Recognition of MraZ by a small designed protein

The target is the transcriptional regulator MraZ from Acetobacteraceae, possibly a single domain of it: MPASFRAALSRLGAEEIVLTPSRFGACIDVWPAPAYMAEVERRVEGLSQLSGEYQKIMRKLVSRIHTLRPDAEGRIVMPKELADKAGLDGEISFSGLGAFFQIWSAERLAEEEARLEAEDEGGDV

The starting binder is a miniprotein of 76 residues: SRLARVLGPTTYKQKLNKEPSLISRVIFEFHMLRAALFFYVQQAKKNGNADEKEVEEKSEETIDAIEALEEEIKQQ

This is the structural model for those sequences.
Amino acid sequence: MPASFRAALSRLGAEEIVLTPSRFGACIDVWPAPAYMAEVERRVEGLSQLSGEYQKIMRKLVSRIHTLRPDAEGRIVMPKELADKAGLDGEISFSGLGAFFQIWSAERLAEEEARLEAEDEGGDV
Amino acid sequence: SRLARVLGPTTYKQKLNKEPSLISRVIFEFHMLRAALFFYVQQAKKNGNADEKEVEEKSEETIDAIEALEEEIKQQ
């Protein structure tokens, strides 16, 4: 891993990476760990820890994560379970979404973008 | 600003050749640093450190790294 990348990531407190399936496994969400933890906190803000809603959210957000640290070789090997579920073969696409990004098969992303565009037009019209 | 440019919308693609699970190091690092920087900026605004010029100055080395990675992607 390049020294500039690791140094920059360390300055941001984001040396660990969280991967989680998204969209029922159609893509993979990739987060800096502190950003993921902040999102968990946001999702449960104002909920009693004894509530069913809190427990449902926490189980969903914790049960399927994978945690990575970039290896010394600079290679990123996607966990097989996640790659298989997302159908990662052929061409893949990386889509930045603010404090996280998604990895899609290019085919599935094109289908998702077409669906969203149709939904947006229908909602506006 | 440099900050707005490096955090703007972007999408890059990769062809998985001989090792379908092997992700491009450069593209992954590029998106990862952008996500981490985005979070840092977002937290600075939440905590009342919302002066964009000050945040940009404190982030200069990270912005430089992001730009270098993007240039490397474009050279491939």

The site combines a strand edge with a largely hydrophobic face. The binder's first strand pairs with the target backbone at I92, F94 and G96, and the following loop hydrogen-bonds to target G90, M78 and I76. Its second helix lies across target F5, I17, P32 and F101, while its third reaches target R11. All structures and binding outcomes here come from prediction rather than experiment. Mutations are in the binder, and each is made on the working design, the best one so far.

The first design carries R25Y/A35Q in the second helix, where R25 touches target G74 and A35 sits against target P32, A99 and F100. With this pair, the binder is predicted to hold the target far less firmly, and both are dropped. No reliable bound arrangement emerges. Glutamine may be too large for the alanine's niche, but its effect cannot be separated from the tyrosine's.

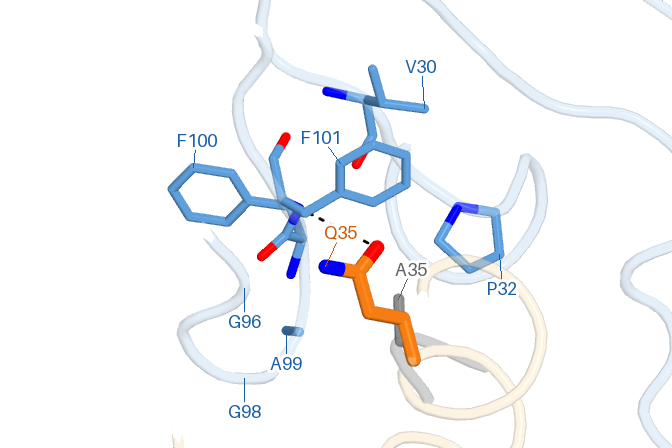
A35Q, with the old side chain gray, the new one orange, and target residues including P32, A99 and F100 blue. These views use one predicted model apiece and draw its polar contacts as dashes; the description keeps to bonds found in a majority of the models.

T11L replaces a strand threonine that only grazes target S93, F94 and S95. The mutation pushes predicted binding essentially nowhere and is not kept. Leucine rests on target S95, a small polar partner that probably offers little hydrophobic reward.

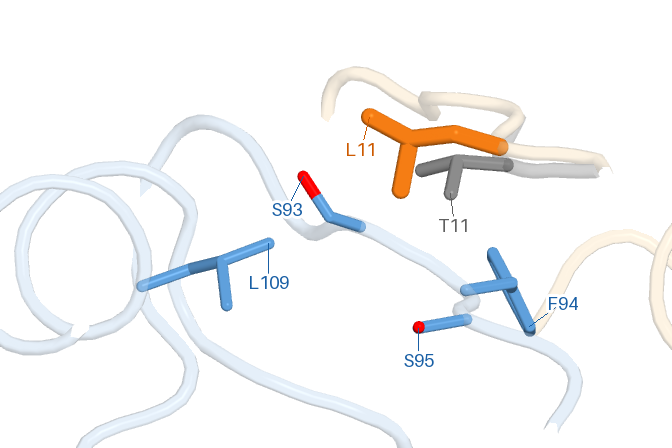
T11L beside target S93, F94 and S95.

Q14I alters a strand residue that both contacts target I92 and pairs with its backbone. Upon this change, the complex is expected to form about as readily, so glutamine stays. Isoleucine keeps the pairing and reaches target F94, but the binder's loop loses contacts with target M78 and L88. Gains and losses may cancel.

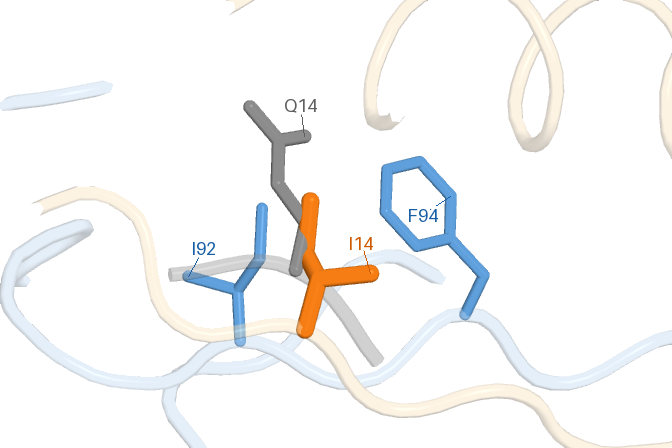
Q14I with target I92 and F94.

Y12F removes the hydroxyl from a strand residue whose backbone bonds to target F94. With Y12F, the modelled binder holds the target about as firmly, and the working design is unchanged. The backbone bond persists, and the hydroxyl appears dispensable.

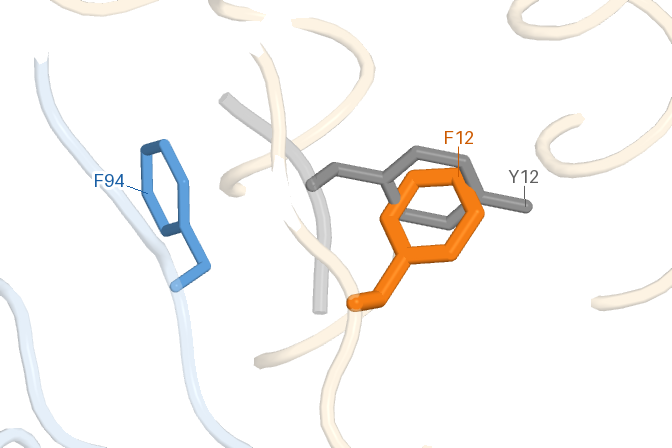
Y12F next to target F94.

K13A/F39V shortens a strand lysine lying against target E91 and S93, and a second-helix phenylalanine covering target P34, A35 and A38. The pair pushes computed binding sharply downward and is discarded. Alanine retains only target E91, while valine leaves the target helix and touches A99 instead. Uncovering that helix is a plausible cause, though the missing lysine may contribute.

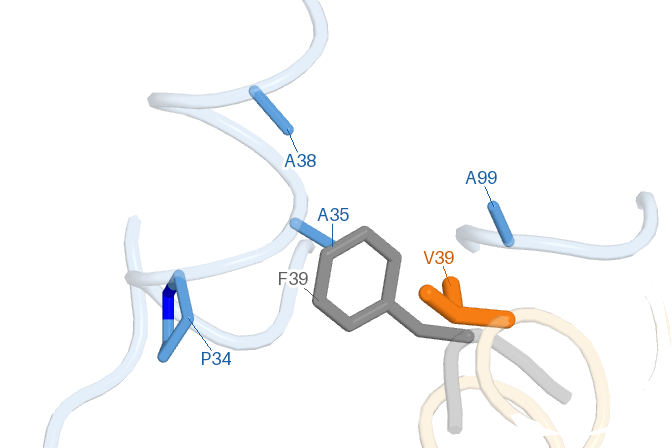
F39V near target P34, A35, A38 and A99.

M32I/A35P changes the middle of the second helix. Binder M32 lies among target F5, L9, I17, W31, P32 and F101, and binder A35 meets target P32, A99 and F100. Upon the double mutation, the complex is predicted to form less readily, so the starting design stands. Isoleucine loses target L9 and W31, while proline keeps the alanine's partners. Either the reduced packing or strain from proline, which cannot donate a helical hydrogen bond, could be responsible.

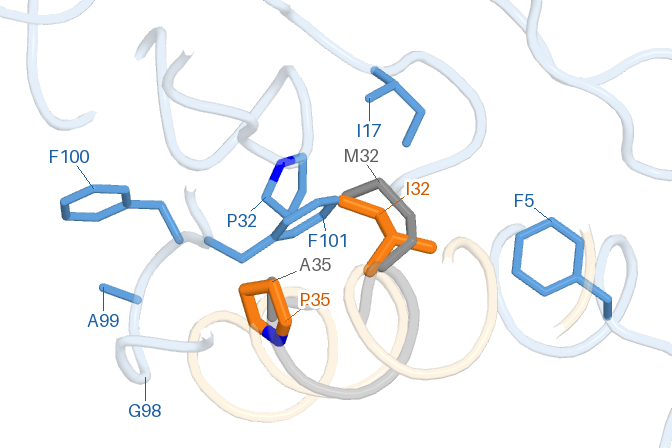
M32I/A35P among target F5, I17, P32, A99, F100 and F101.

L37R puts a charge at a second-helix position that just brushes target L12. With arginine, the predicted hold is about as firm, and leucine is retained. The new side chain is equally marginal to the interface, so its charge can probably remain in water.

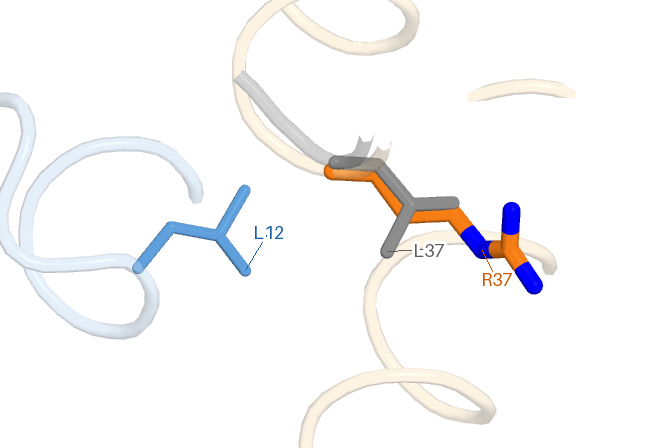
L37R beside target L12.

M32I now comes alone, replacing the methionine in the hydrophobic patch around target F5, L9, I17 and F101. It pushes predicted binding upward and enters the working design. Isoleucine keeps all the methionine's partners except target L9, and binder F28 gains target I103. A less flexible side chain may fill this space at a lower entropic cost. The comparison also points to proline as the liability in M32I/A35P.

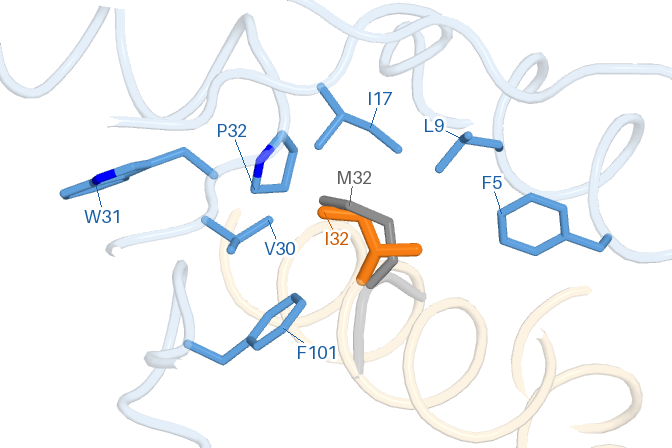
M32I among target F5, L9, I17, W31, P32 and F101.

S21L changes a loop serine that touches target M78 and bonds to its backbone. Upon S21L, the modelled complex forms about as readily, and serine stays. Leucine preserves the bond without packing against that methionine, suggesting that this position works mainly through its backbone.

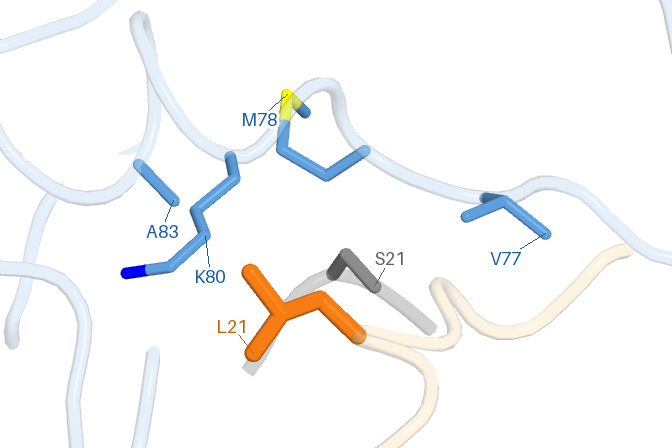
S21L near target V77, M78, K80 and A83.

L69V shortens a third-helix leucine in only glancing contact with target F5. With valine, the binder is predicted to hold the target less firmly, and the mutation is rejected. Valine makes no lasting target contact. So small a loss hardly explains the result; poorer helix formation or looser packing within the binder may be involved.

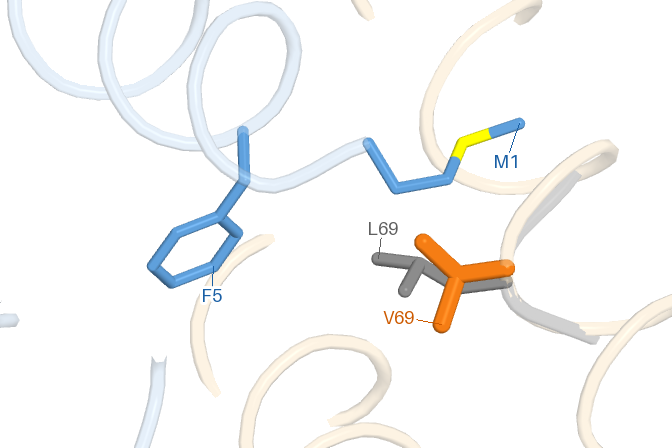
L69V with target M1 and F5.

T10N/I32L alters a strand threonine that skims target F94 and G96, along with the isoleucine seated on target F5, I17, W31, P32 and F101. Together they leave computed binding basically where it was, and neither is adopted. Asparagine makes a backbone bond to target G96, while leucine gains target L9 but loses F5, W31 and F101. Better strand pairing might offset poorer packing.

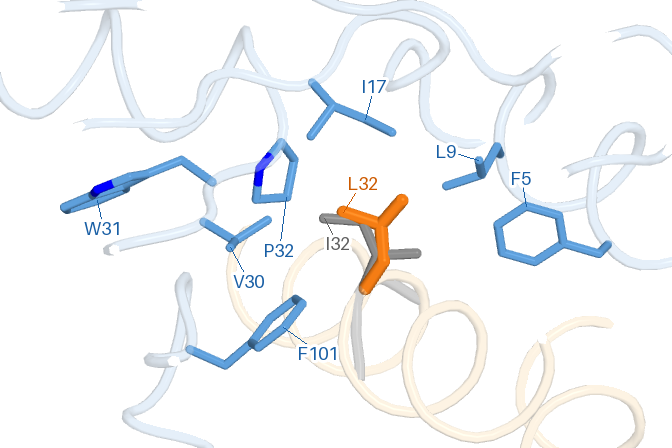
I32L among target F5, L9, I17, W31, P32 and F101.

T11Y places a ring where threonine lightly touches target S93, F94 and S95. Upon T11Y, the complex is expected to form about as readily, so threonine remains. Tyrosine hydrogen-bonds to target S93 and reaches target L109. As with leucine here, extra contact brings no clear benefit, perhaps because this side of the strand is fairly exposed.

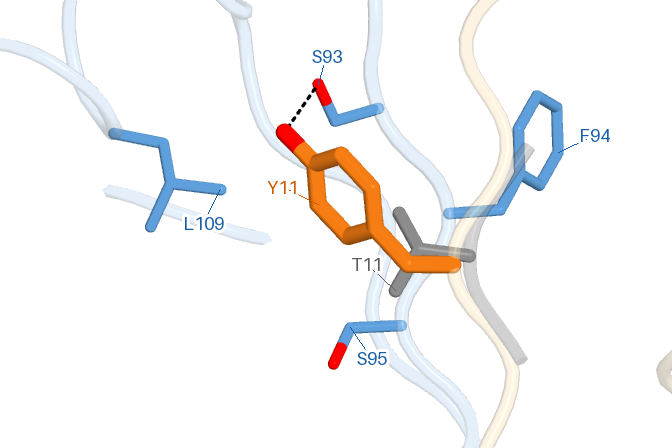
T11Y beside target S93, F94, S95 and L109.

F28R replaces a second-helix ring surrounded by target I17, V30, I76, F101 and I103. With F28R, the modelled binder holds the target less firmly, and phenylalanine is kept. Arginine lies along target R75 and I76 and bonds to the backbone of target G74, while binder I23 loses its backbone bond to target I76. The charge apparently avoids the hydrophobic pocket, and its new hydrogen bond does not repay the loss.

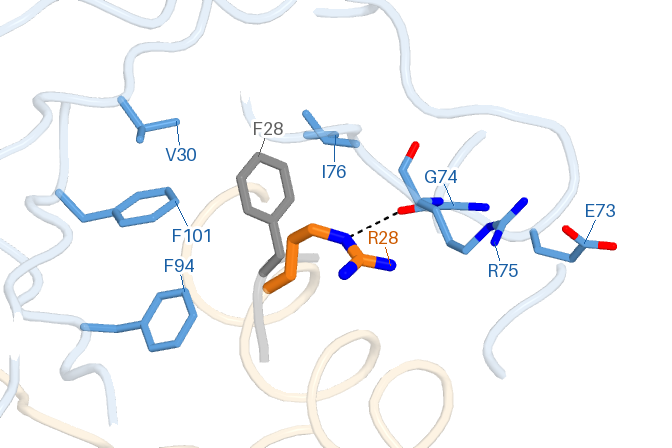
F28R with target V30, G74, R75, I76 and F101.

H31M/I32L changes neighbours in the second helix: histidine contacts target F94 and F101, and isoleucine occupies the patch around target I17 and P32. The pair moves predicted binding neither up nor down to any clear degree and is set aside. Methionine adds target S95, leucine trades target W31 for L9, and the binder gains a backbone bond to target G96 while losing that to I76. These exchanges may balance out.

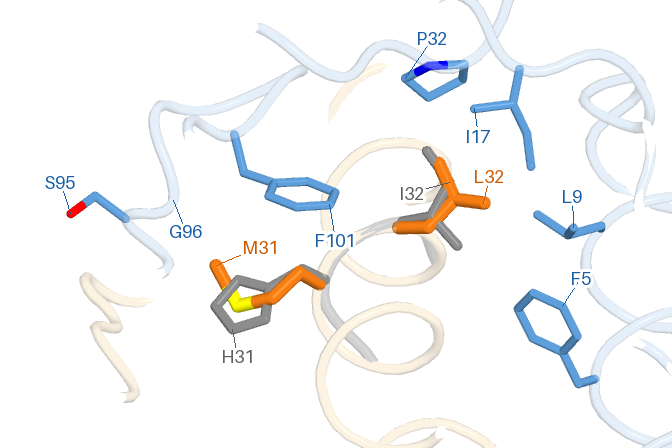
H31M/I32L among target F5, L9, I17, P32, S95 and F101.

H31F replaces the same histidine, lying against target F94 and F101, with a nonpolar ring. Upon H31F, the complex is predicted to form more readily, and the mutation joins M32I in the working design. Phenylalanine keeps those aromatic partners and extends over target S95 and G96, while binder T10 and T11 gain hydrogen bonds to that stretch. A larger ring with no polar atoms to bury probably suits this surface and may steady the strand pairing.

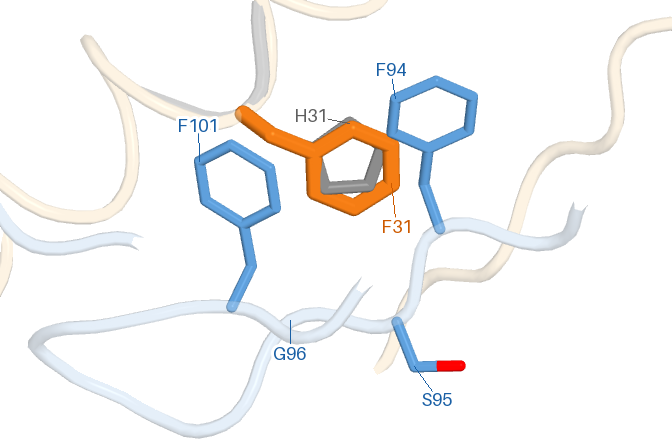
H31F against target F94, S95, G96 and F101.

L16F/A65V enlarges a loop leucine that contacts target L88, D89 and I92, and a third-helix alanine that scarcely reaches target S4. With both, the binder is expected to hold the target more firmly, and both are carried forward. Phenylalanine keeps the backbone bond to target G90 and exchanges target D89 for M78. Valine settles against target S4, and binder K13 gains a salt bridge to target E91. Fuller packing is a likely reason, but neither mutation can be credited alone.

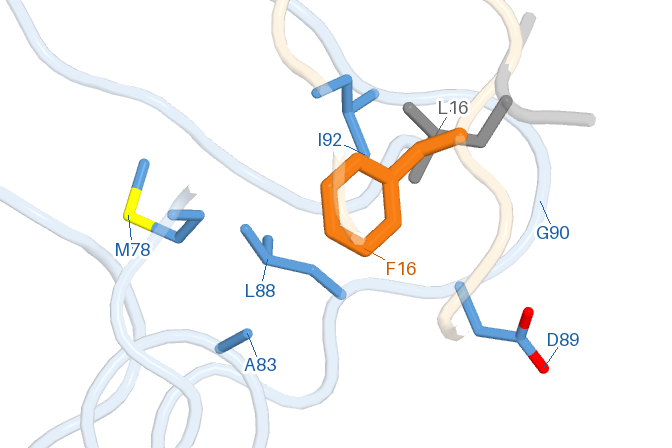
L16F among target M78, L88, D89, G90 and I92.

Y12L/I32L puts leucine in place of both the tyrosine paired with the backbone of target F94 and the isoleucine touching target F5, I17, P32 and F101. This pushes computed binding downward, and the pair is dropped. The strand bond survives, but binder L32 loses target F5 and F101 while gaining L9, and binder F16 parts from target M78. Since I32L is tolerated in other combinations, the lost ring at binder position 12 may matter, although the working design has also changed since then.

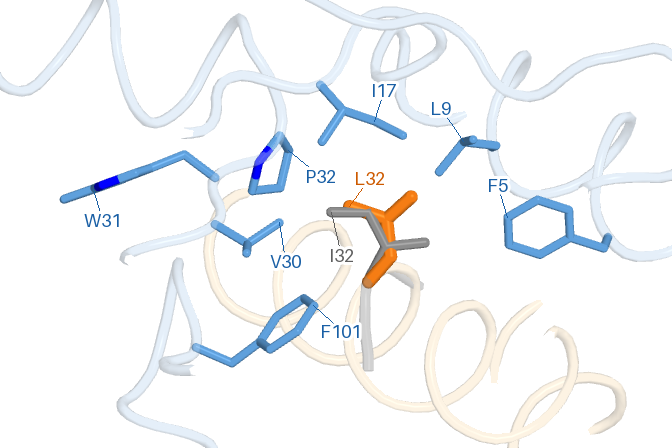
I32L with target F5, L9, I17, P32 and F101.

F39L/K46E changes the ring covering target P34, A35, A38 and A99, and reverses a charge farther along the second helix that has no stable target contact. Upon these mutations, the modelled complex forms about as readily, and neither is kept. Leucine still reaches target P34 and A35, which the earlier valine does not, so partial coverage of this helix may suffice.

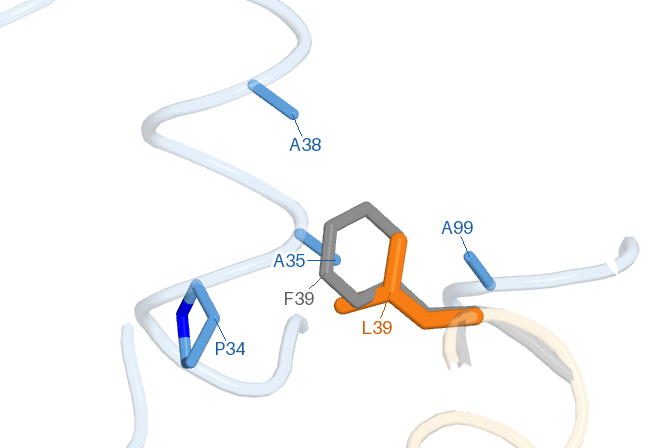
F39L near target P34, A35, A38 and A99.

The best design overall carries L16F/H31F/M32I/A65V. Its interface is modelled with confidence, and it is predicted to bind far better than the starting design.

Its sequence is: SRLARVLGPTTYKQKFNKEPSLISRVIFEFFILRAALFFYVQQAKKNGNADEKEVEEKSEETIDVIEALEEEIKQQ

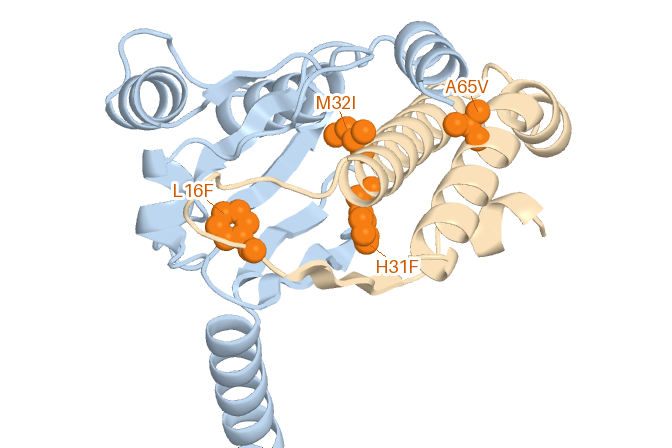
The whole final complex, with the target pale blue, the binder pale orange, and the side chains of L16F/H31F/M32I/A65V as orange spheres.

Against MraZ, the predictions favor a binder that pairs its backbone with the target strand from I92 to G96 and covers the adjoining face with nonpolar side chains. The binder's second helix carries the centre of the interface: phenylalanine at 28 for the pocket around target V30 and I76, phenylalanine at 31 against target F94 and F101, and isoleucine in preference to methionine at 32. Alanine is the safest choice at binder position 35, and position 39 appears to need the reach of phenylalanine or leucine. Binder F16 and V65 are favored as a pair. Binder L69 is worth preserving, as perhaps are K13 and a ring at position 12.

The predictions disfavor arginine at binder position 28, proline at 35 and valine at 69, as well as the combinations R25Y/A35Q, K13A/F39V and Y12L/I32L. The substitutions tried at binder positions 11, 14, 21 and 37 make little difference, so the expected gains lie more in fitting the hydrophobic face than in adding contacts around its edge.